The target is a DUF6415 family natural product biosynthesis protein from Streptomyces decoyicus: MDTERAQLTAAEDAPPIDTATIEATIAQAVRAGNRPAVTGELVDLHTLLCGHIALLIPPVRTAAELLWRGGHEWHRQTARLDGIERQVAHGLGDSDFSGIVQVQLLARDCRWLLDECTTRVIR

The starting binder is a nanobody: QVQLVESGGGLVRTGGSLRLSCAASGSNLRNWLRKWYRQAPGLQREWIATITSGGVTGYASSVEGRFTGSRENEETVYLYLNNLEPEDTAVYYCEVIPYPPLRTYWGQGTQVTVSS

Here is the predicted structure of the unmutated complex.
Amino acid sequence: MDTERAQLTAAEDAPPIDTATIEATIAQAVRAGNRPAVTGELVDLHTLLCGHIALLIPPVRTAAELLWRGGHEWHRQTARLDGIERQVAHGLGDSDFSGIVQVQLLARDCRWLLDECTTRVIR
Amino acid sequence: QVQLVESGGGLVRTGGSLRLSCAASGSNLRNWLRKWYRQAPGLQREWIATITSGGVTGYASSVEGRFTGSRENEETVYLYLNNLEPEDTAVYYCEVIPYPPLRTYWGQGTQVTVSS
Repeated sequence: MDTERAQLTAAEDAPPIDTATIEATIAQAVRAGNRPAVTGELVDLHTLLCGHIALLIPPVRTAAELLWRGGHEWHRQTARLDGIERQVAHGLGDSDFSGIVQVQLLARDCRWLLDECTTRVIR
Repeated sequence: QVQLVESGGGLVRTGGSLRLSCAASGSNLRNWLRKWYRQAPGLQREWIATITSGGVTGYASSVEGRFTGSRENEETVYLYLNNLEPEDTAVYYCEVIPYPPLRTYWGQGTQVTVSS
């Protein structure tokens, strides 16, 4: 944990990231893939995951902009972020994937974003 | 506090076009997803479009190719409705997911009526 970064951000404009809540949503989405899920549960999970992803994309994209522009890692990060944004744009059940598969893909995206945020932004 | 206003609805003939607007105000609008839904009388609300904070769009199959969403700025998104059919008659709603708190908000809706 990097407490010096928290102290250096005295006038925080961005809301704090509640990693425990985001991890709980991801875990719930994984569990839903292991059991039959009702439509209302998938709607709730889709909404929560999209909200978490919307929270996490800006700081991860900002961190990616600190990389060497046009370099290999910048392209990889930028392409992944663009793909996540496209996945979030799908409505639940309105893609080639079933609703549960769609939620699981969003959970993977959310996990990747959270890990990137913890490693590159918060650390 | 989130404030959200849809506008641009009206009466149009089959084959006509409209532009709907969704204007939202509140803190940290940059991070918000915008979704469009519609509800015809006696039917459930139907998702029709999503516009991300980055301007990426997705559409329901029922409207793809006819409707186009775009983000004007942090506050305002549009939904362009083209080649309208009587089945498109509905109240159109804009939904935002503000941060924080993480929850959804809806406007009052704007009526679209397509006459044959």

Numbering runs sequentially along each chain, without an antibody scheme. Every structure and binding outcome here is computed rather than measured.

The site includes two helical stretches of the target, around Cys50 to Leu55 and Glu85 to Ala89, and nearby loops. The binder's CDR1 places Leu33 between the helices, CDR2 lies along the second, and CDR3 reaches the first and the target's Pro15. Framework residue Trp47 rests on the target's His90, Gly91 and Asp94. Mutations always refer to the binder.

## Trial 1: positions 58 and 99

Gly58Pro with Tyr99Asp is predicted to bind far worse than the start. Tyr99 originally packs against the target's Pro15 and Leu55, while Gly58 grazes its Ala89. The variant has no reliable placement. A charge on that nonpolar patch could be responsible, as could proline's constraint on the CDR2 backbone.

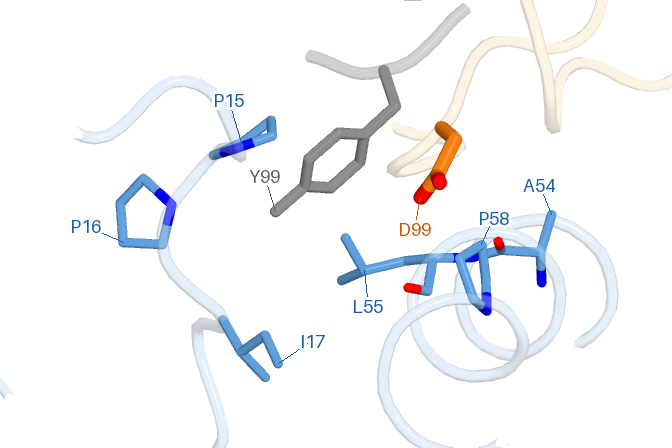
Tyr99Asp near the target's Pro15 and Leu55, overlaid on the earlier pose, with the old side chain gray, the new one orange and target residues blue. The close-ups each come from a single predicted structure, whose polar contacts are dashed; the discussion ignores those that don't recur across predictions.

## Trial 2: positions 33 and 100

For Leu33Val with Pro100Phe, the predicted effect on binding is strongly unfavorable. Leu33 sits against the target's Cys50, Ala54 and Val88, and Pro100 against its Pro15. No dependable complex emerges after the change. Valine may be too short to span the helices, or phenylalanine too bulky for the loop.

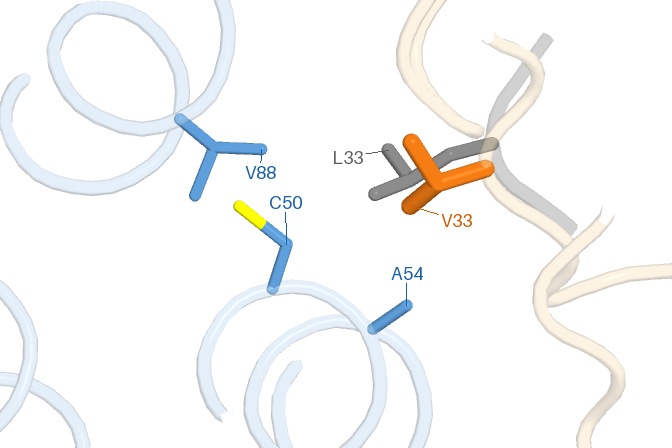
Leu33Val beside the target's Cys50, Ala54 and Val88.

## Trial 3: positions 30 and 100

With Arg30Asn and Pro100Val in place, predicted binding rises. Arg30 has no lasting contact, whereas the shorter Asn30 packs on the target's Ala54 and hydrogen-bonds to its backbone. Val100 gives up proline's contact with Pro15, and the binder's Thr52 leaves the target's Ala89. Meanwhile, the binder's Trp32 gains the target's Ala54, Ile57 and Glu85. Closer seating of CDR1 plausibly explains the gain, and both mutations carry forward.

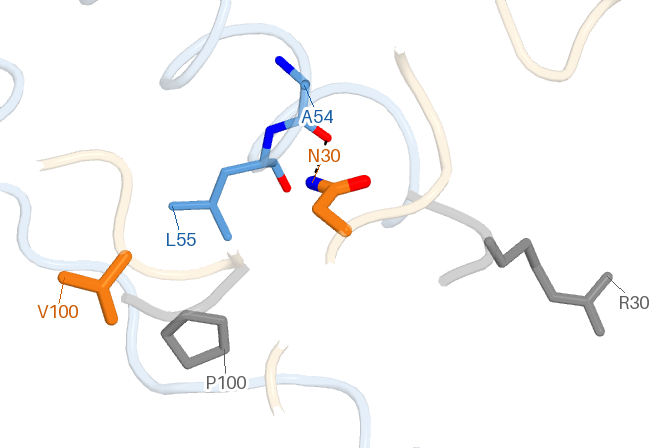
Arg30Asn and Pro100Val with the target's Ala54 and Leu55, the old binder overlaid on the new pose.

## Trial 4: positions 53 and 102

Ser53Gly with Leu102Gln is predicted to bind better than the running best. Position 53 only brushes the target's Glu85, and position 102 has no stable contact, before or after. The differences lie elsewhere: the binder's Ile97 gains the target's Thr47, and Tyr99 gains Ala54 and a backbone hydrogen bond to His52. Asn30 loses its hold on Ala54, and Trp32 leaves the target's Val88. Any benefit seems indirect, and both mutations are kept.

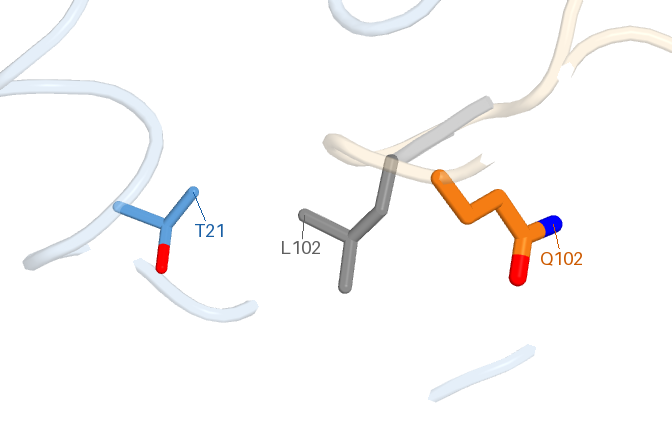
Leu102Gln with the target's Thr21.

## Trial 5: positions 52 and 53

The computed effect of Thr52Asn with Gly53Ala is heavily unfavorable. Thr52 both packs against and hydrogen-bonds to the target's Glu85, and the variant cannot be placed with confidence. Asparagine can also donate a hydrogen bond, but its different reach and shape may not suit this spot.

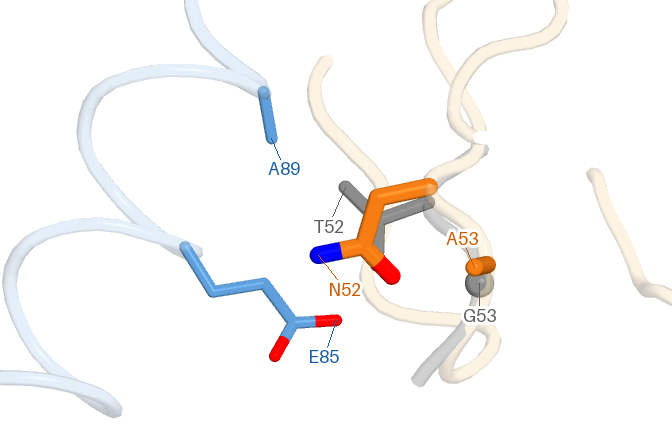
Thr52Asn and Gly53Ala near the target's Glu85 and Ala89, overlaid on the earlier pose.

## Trial 6: positions 30 and 99

With Asn30Tyr and Tyr99Phe, predicted binding falls. Tyr30 trades a faint touch on the target's Ala54 for packing on Pro15 and Pro58. Phe99 keeps tyrosine's contacts with the target's Pro15, Ala54 and Leu55, and the backbone bonds to His52. These contacts do not explain the drop, but they show that added packing need not improve a design.

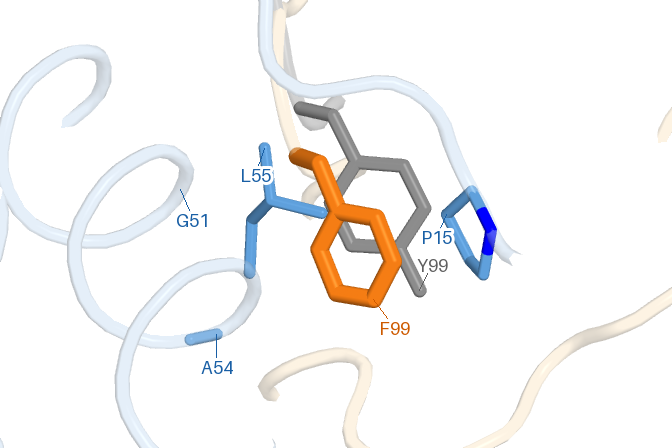
Tyr99Phe among the target's Pro15, Gly51, Ala54 and Leu55.

## Trial 7: positions 54 and 99

Gly54Ile with Tyr99Trp comes out far worse in prediction, with no trustworthy pose. The binder's Gly54 normally hydrogen-bonds through its backbone to the target's Glu85. A branched, nonpolar isoleucine may disturb that turn, while tryptophan may overfill the space Tyr99 occupies.

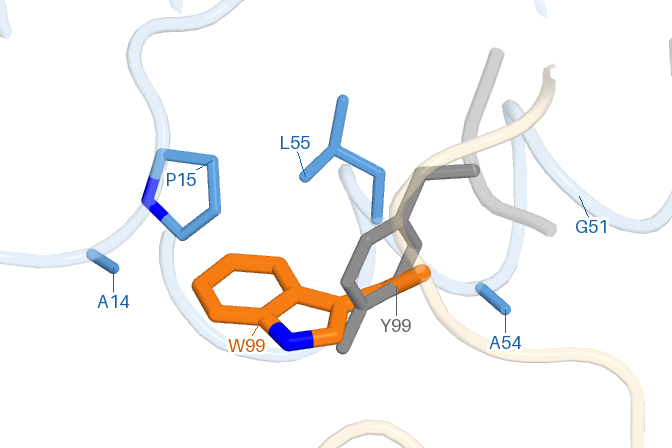
Tyr99Trp near the target's Pro15, Gly51, Ala54 and Leu55.

## Trial 8: positions 33 and 59

For Leu33Trp with Tyr59Val, the expected effect on binding is sharply unfavorable. Leu33 packs on the target's Cys50 and Val88, while Tyr59 hardly reaches Asp94. The variant finds no convincing position. Smaller and larger replacements for Leu33 now share this result, suggesting a size-sensitive spot, though each comes with a second mutation.

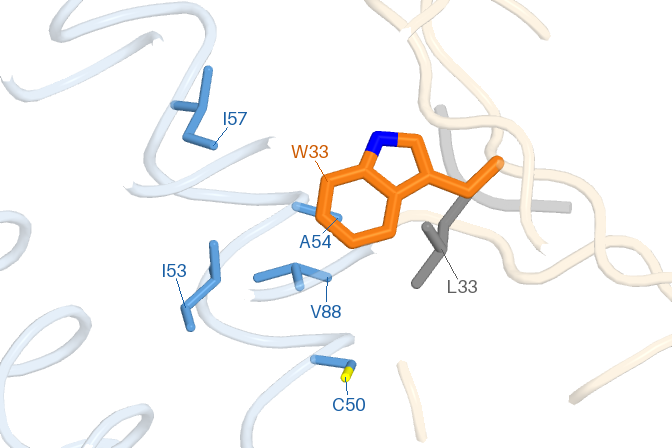
Leu33Trp beside the target's Cys50, Ala54 and Val88.

## Trial 9: positions 50 and 58

With Thr50Asn and Gly58Ala, predicted binding falls steeply. Asn50 keeps threonine's packing on the target's Ala89 and adds a hydrogen bond to its backbone. Ala58 also packs there, and Trp32 regains the target's Val88. However, the binder's Trp47 loses the target's His90, Gly91 and Asp94. That lost framework contact probably outweighs the gains.

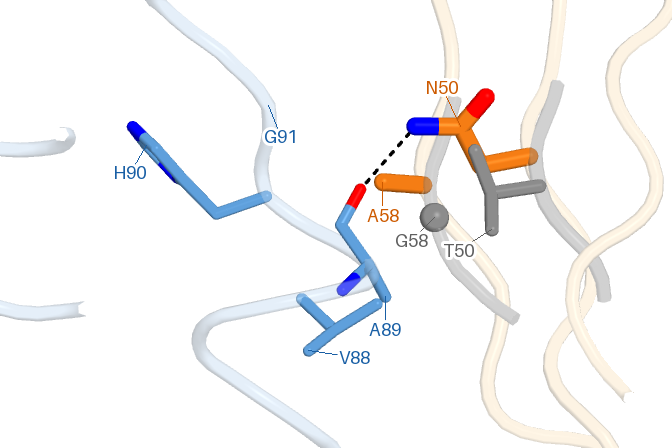
Thr50Asn and Gly58Ala by the target's Val88, Ala89, His90 and Gly91.

## Trial 10: positions 56 and 104

Val56Pro with Thr104Ser is predicted to bind far worse and yields no secure pose. Val56 lies against the target's Glu85 and Arg86, whereas Thr104 only skims Thr47. Proline is the likelier cause, since it removes a backbone hydrogen-bond donor and could reshape CDR2.

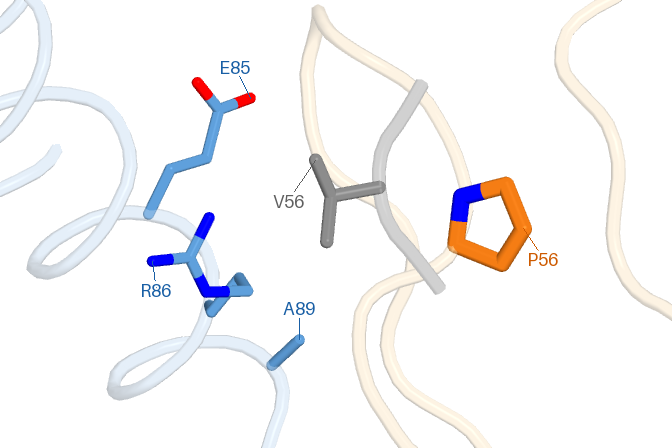
Val56Pro near the target's Glu85, Arg86 and Ala89, overlaid on the earlier pose.

## Trial 11: positions 28 and 50

The modelled effect of Asn28Ser with Thr50Gly is unfavorable. Position 28 makes no persistent contact either way. Glycine removes the side chain that packs on the target's Ala89, and the binder adopts another pose, with Gly50 just touching the target's Phe97. Thr50 may help set the binder's orientation.

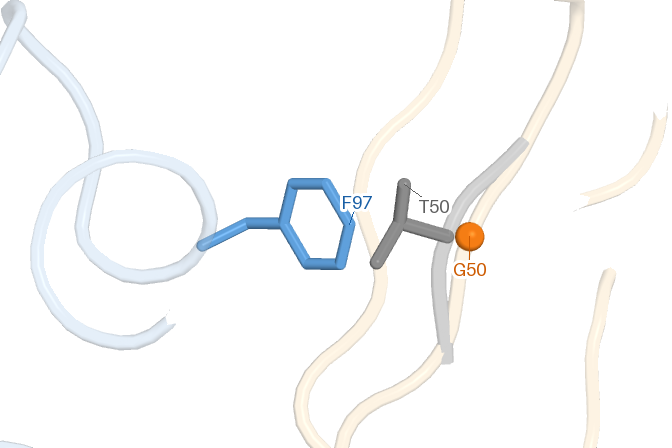
Thr50Gly with the target's Phe97, the old binder overlaid on the new pose.

## Trial 12: positions 35 and 99

With Lys35Phe and Tyr99Ile, predicted binding drops sharply, and the placement becomes uncertain. Lys35 has only marginal contact with the target's His46, but phenylalanine could alter the binder's own packing. Isoleucine, though nonpolar, branches near the backbone and may fit Pro15 and Leu55 less well than a flat ring.

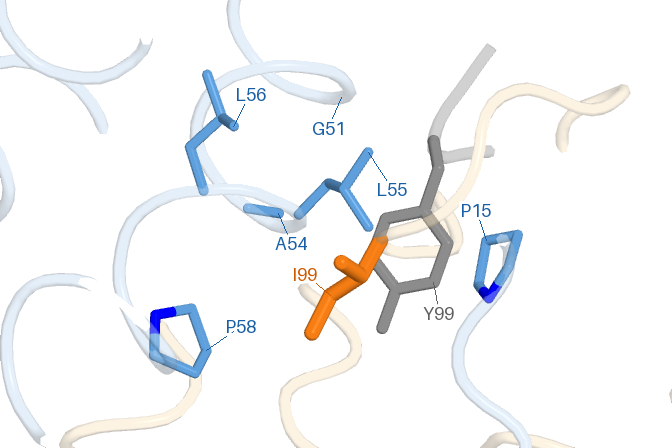
Tyr99Ile near the target's Pro15, Ala54 and Leu55, overlaid on the earlier pose.

## Trial 13: positions 54 and 99

Gly54Glu with Tyr99Ser is far worse by prediction, again without a credible complex. Glutamate would put a negative charge beside the target's Glu85, where glycine offers a backbone hydrogen bond. Serine would leave much of the target's Pro15 and Leu55 patch uncovered. Either could account for the loss.

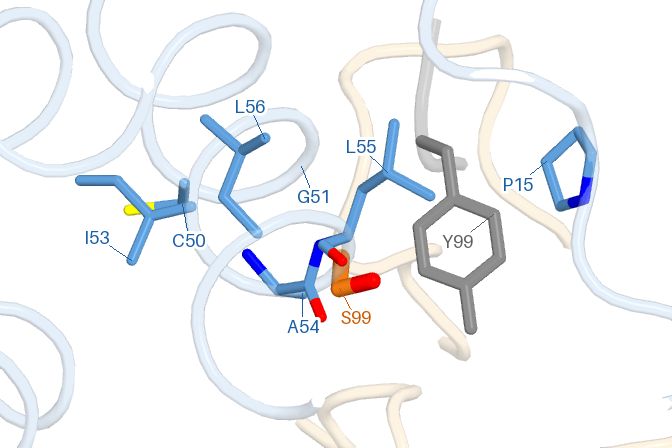
Tyr99Ser near the target's Pro15, Ala54 and Leu55, overlaid on the earlier pose.

## Trial 14: positions 52 and 53

For Thr52Arg with Gly53Leu, the predicted effect is strongly unfavorable. Arginine might seem a natural partner for the target's Glu85, yet no reliable pose replaces the one in which Thr52 bonds to it. Together with trial 5, this suggests that the turn has little room for enlarging both residues.

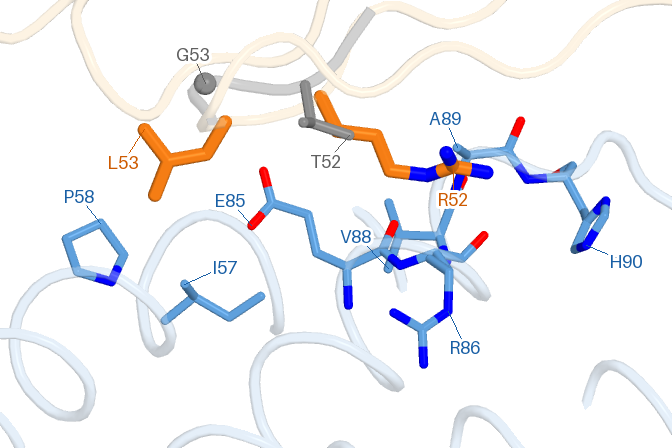
Thr52Arg and Gly53Leu near the target's Glu85, Arg86 and Ala89, overlaid on the earlier pose.

## Trial 15: positions 54 and 98

With Gly54Ser and Pro98Ala, predicted binding rises. Ser54 keeps the backbone hydrogen bond to the target's Glu85 and adds another through its hydroxyl. Being small, polar and uncharged, it plausibly fits where isoleucine and glutamate may not. Ala98 loses proline's slight contact with the target's Gly51.

The shifts of trial 4 also reverse: Asn30 regains the target's Ala54 and Trp32 its Val88, while Ile97 and Tyr99 give up their added contacts. Neither mutation can take sole credit, and both join the running best.

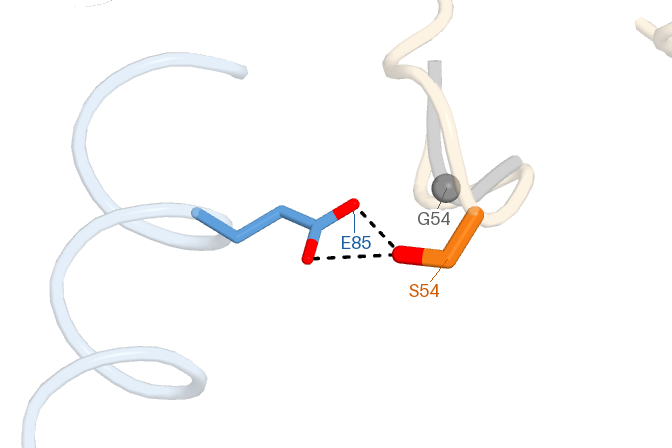
Gly54Ser with the target's Glu85.

## Trial 16: positions 32 and 58

Trp32Tyr with Gly58Ile is predicted to bind far worse. Trp32 bridges the helices through the target's Ala54, Ile57, Pro58, Glu85 and Val88. In the variant's altered pose, Tyr32 holds none of these, while Ile58 packs on the target's Ala89 and His90. The smaller ring may bridge poorly, or isoleucine may push the binder aside.

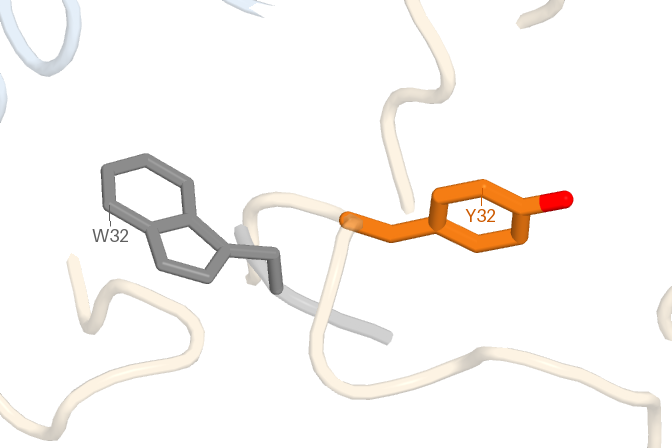
Trp32Tyr, the old binder overlaid on the new pose, with no target residue close enough to draw.

## Trial 17: positions 58 and 99

The computed effect of Gly58Asn with Tyr99Leu is unfavorable. Asn58 packs on the target's Ala89 and hydrogen-bonds to His90, and Thr50 gains a bond to the Ala89 backbone. Leu99 retains the target's Pro15 and Leu55, but loses tyrosine's packing on Gly51 and its bonds to the Gly51 and Leu55 backbone. The binder's Val100 also leaves the target's Pro16. The CDR3 losses appear to outweigh the CDR2 gains.

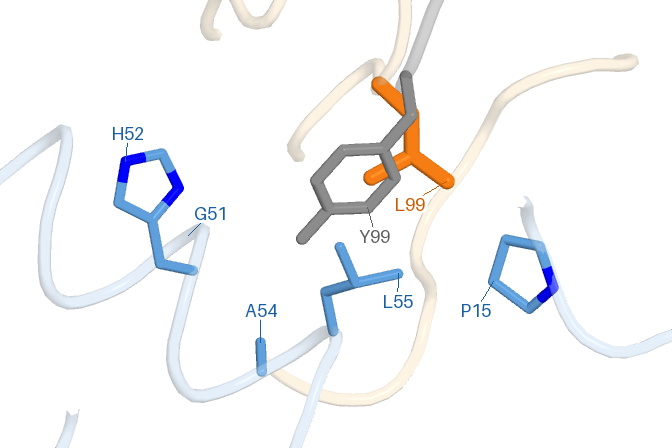
Tyr99Leu among the target's Pro15, Gly51, His52 and Leu55.

## What this target wants

The overall best comes from trial 15 and carries Arg30Asn, Ser53Gly, Gly54Ser, Pro98Ala, Pro100Val and Leu102Gln. It has a confidently modelled interface and is predicted to bind far better than the start: QVQLVESGGGLVRTGGSLRLSCAASGSNLNNWLRKWYRQAPGLQREWIATITGSGVTGYASSVEGRFTGSRENEETVYLYLNNLEPEDTAVYYCEVIAYVPQRTYWGQGTQVTVSS

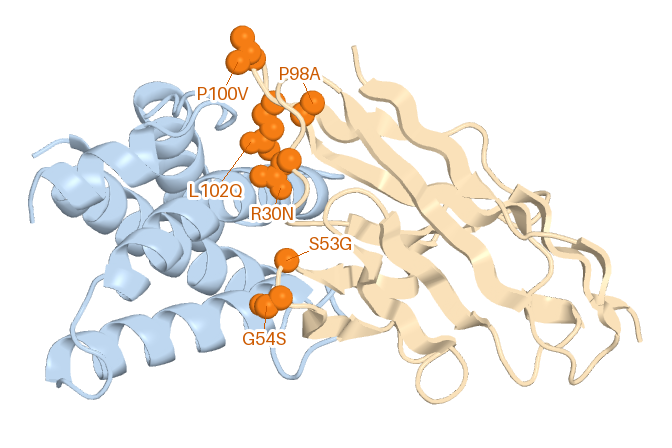
The final complex, with the target pale blue, the binder pale orange and side chains that differ from the start as orange spheres.

Because the mutations come in pairs, preferences at single positions remain inferences. Between the target's helices, the predictions favor a broad aromatic Trp32 and a medium nonpolar Leu33, with Asn30 bonding to the backbone of the target's Ala54. Around the target's Glu85, they favor small hydroxyl side chains at binder positions 52 and 54, supported by Gly53 and Val56. Thr50 should stay on the target's Ala89, and Trp47 on the His90 to Asp94 loop.

In CDR3, the predictions favor Tyr99, which combines nonpolar packing with hydrogen bonding and outperforms every variant that replaces it. In the final model, Val100 packs on the target's Pro16, and Gln102 hydrogen-bonds to its His52 and Leu48 backbone.

They disfavor bulk or charge at binder positions 52 to 54, proline in CDR2, any tested side chain in place of Gly58, and new contacts gained at the expense of Trp32, Trp47 or Tyr99.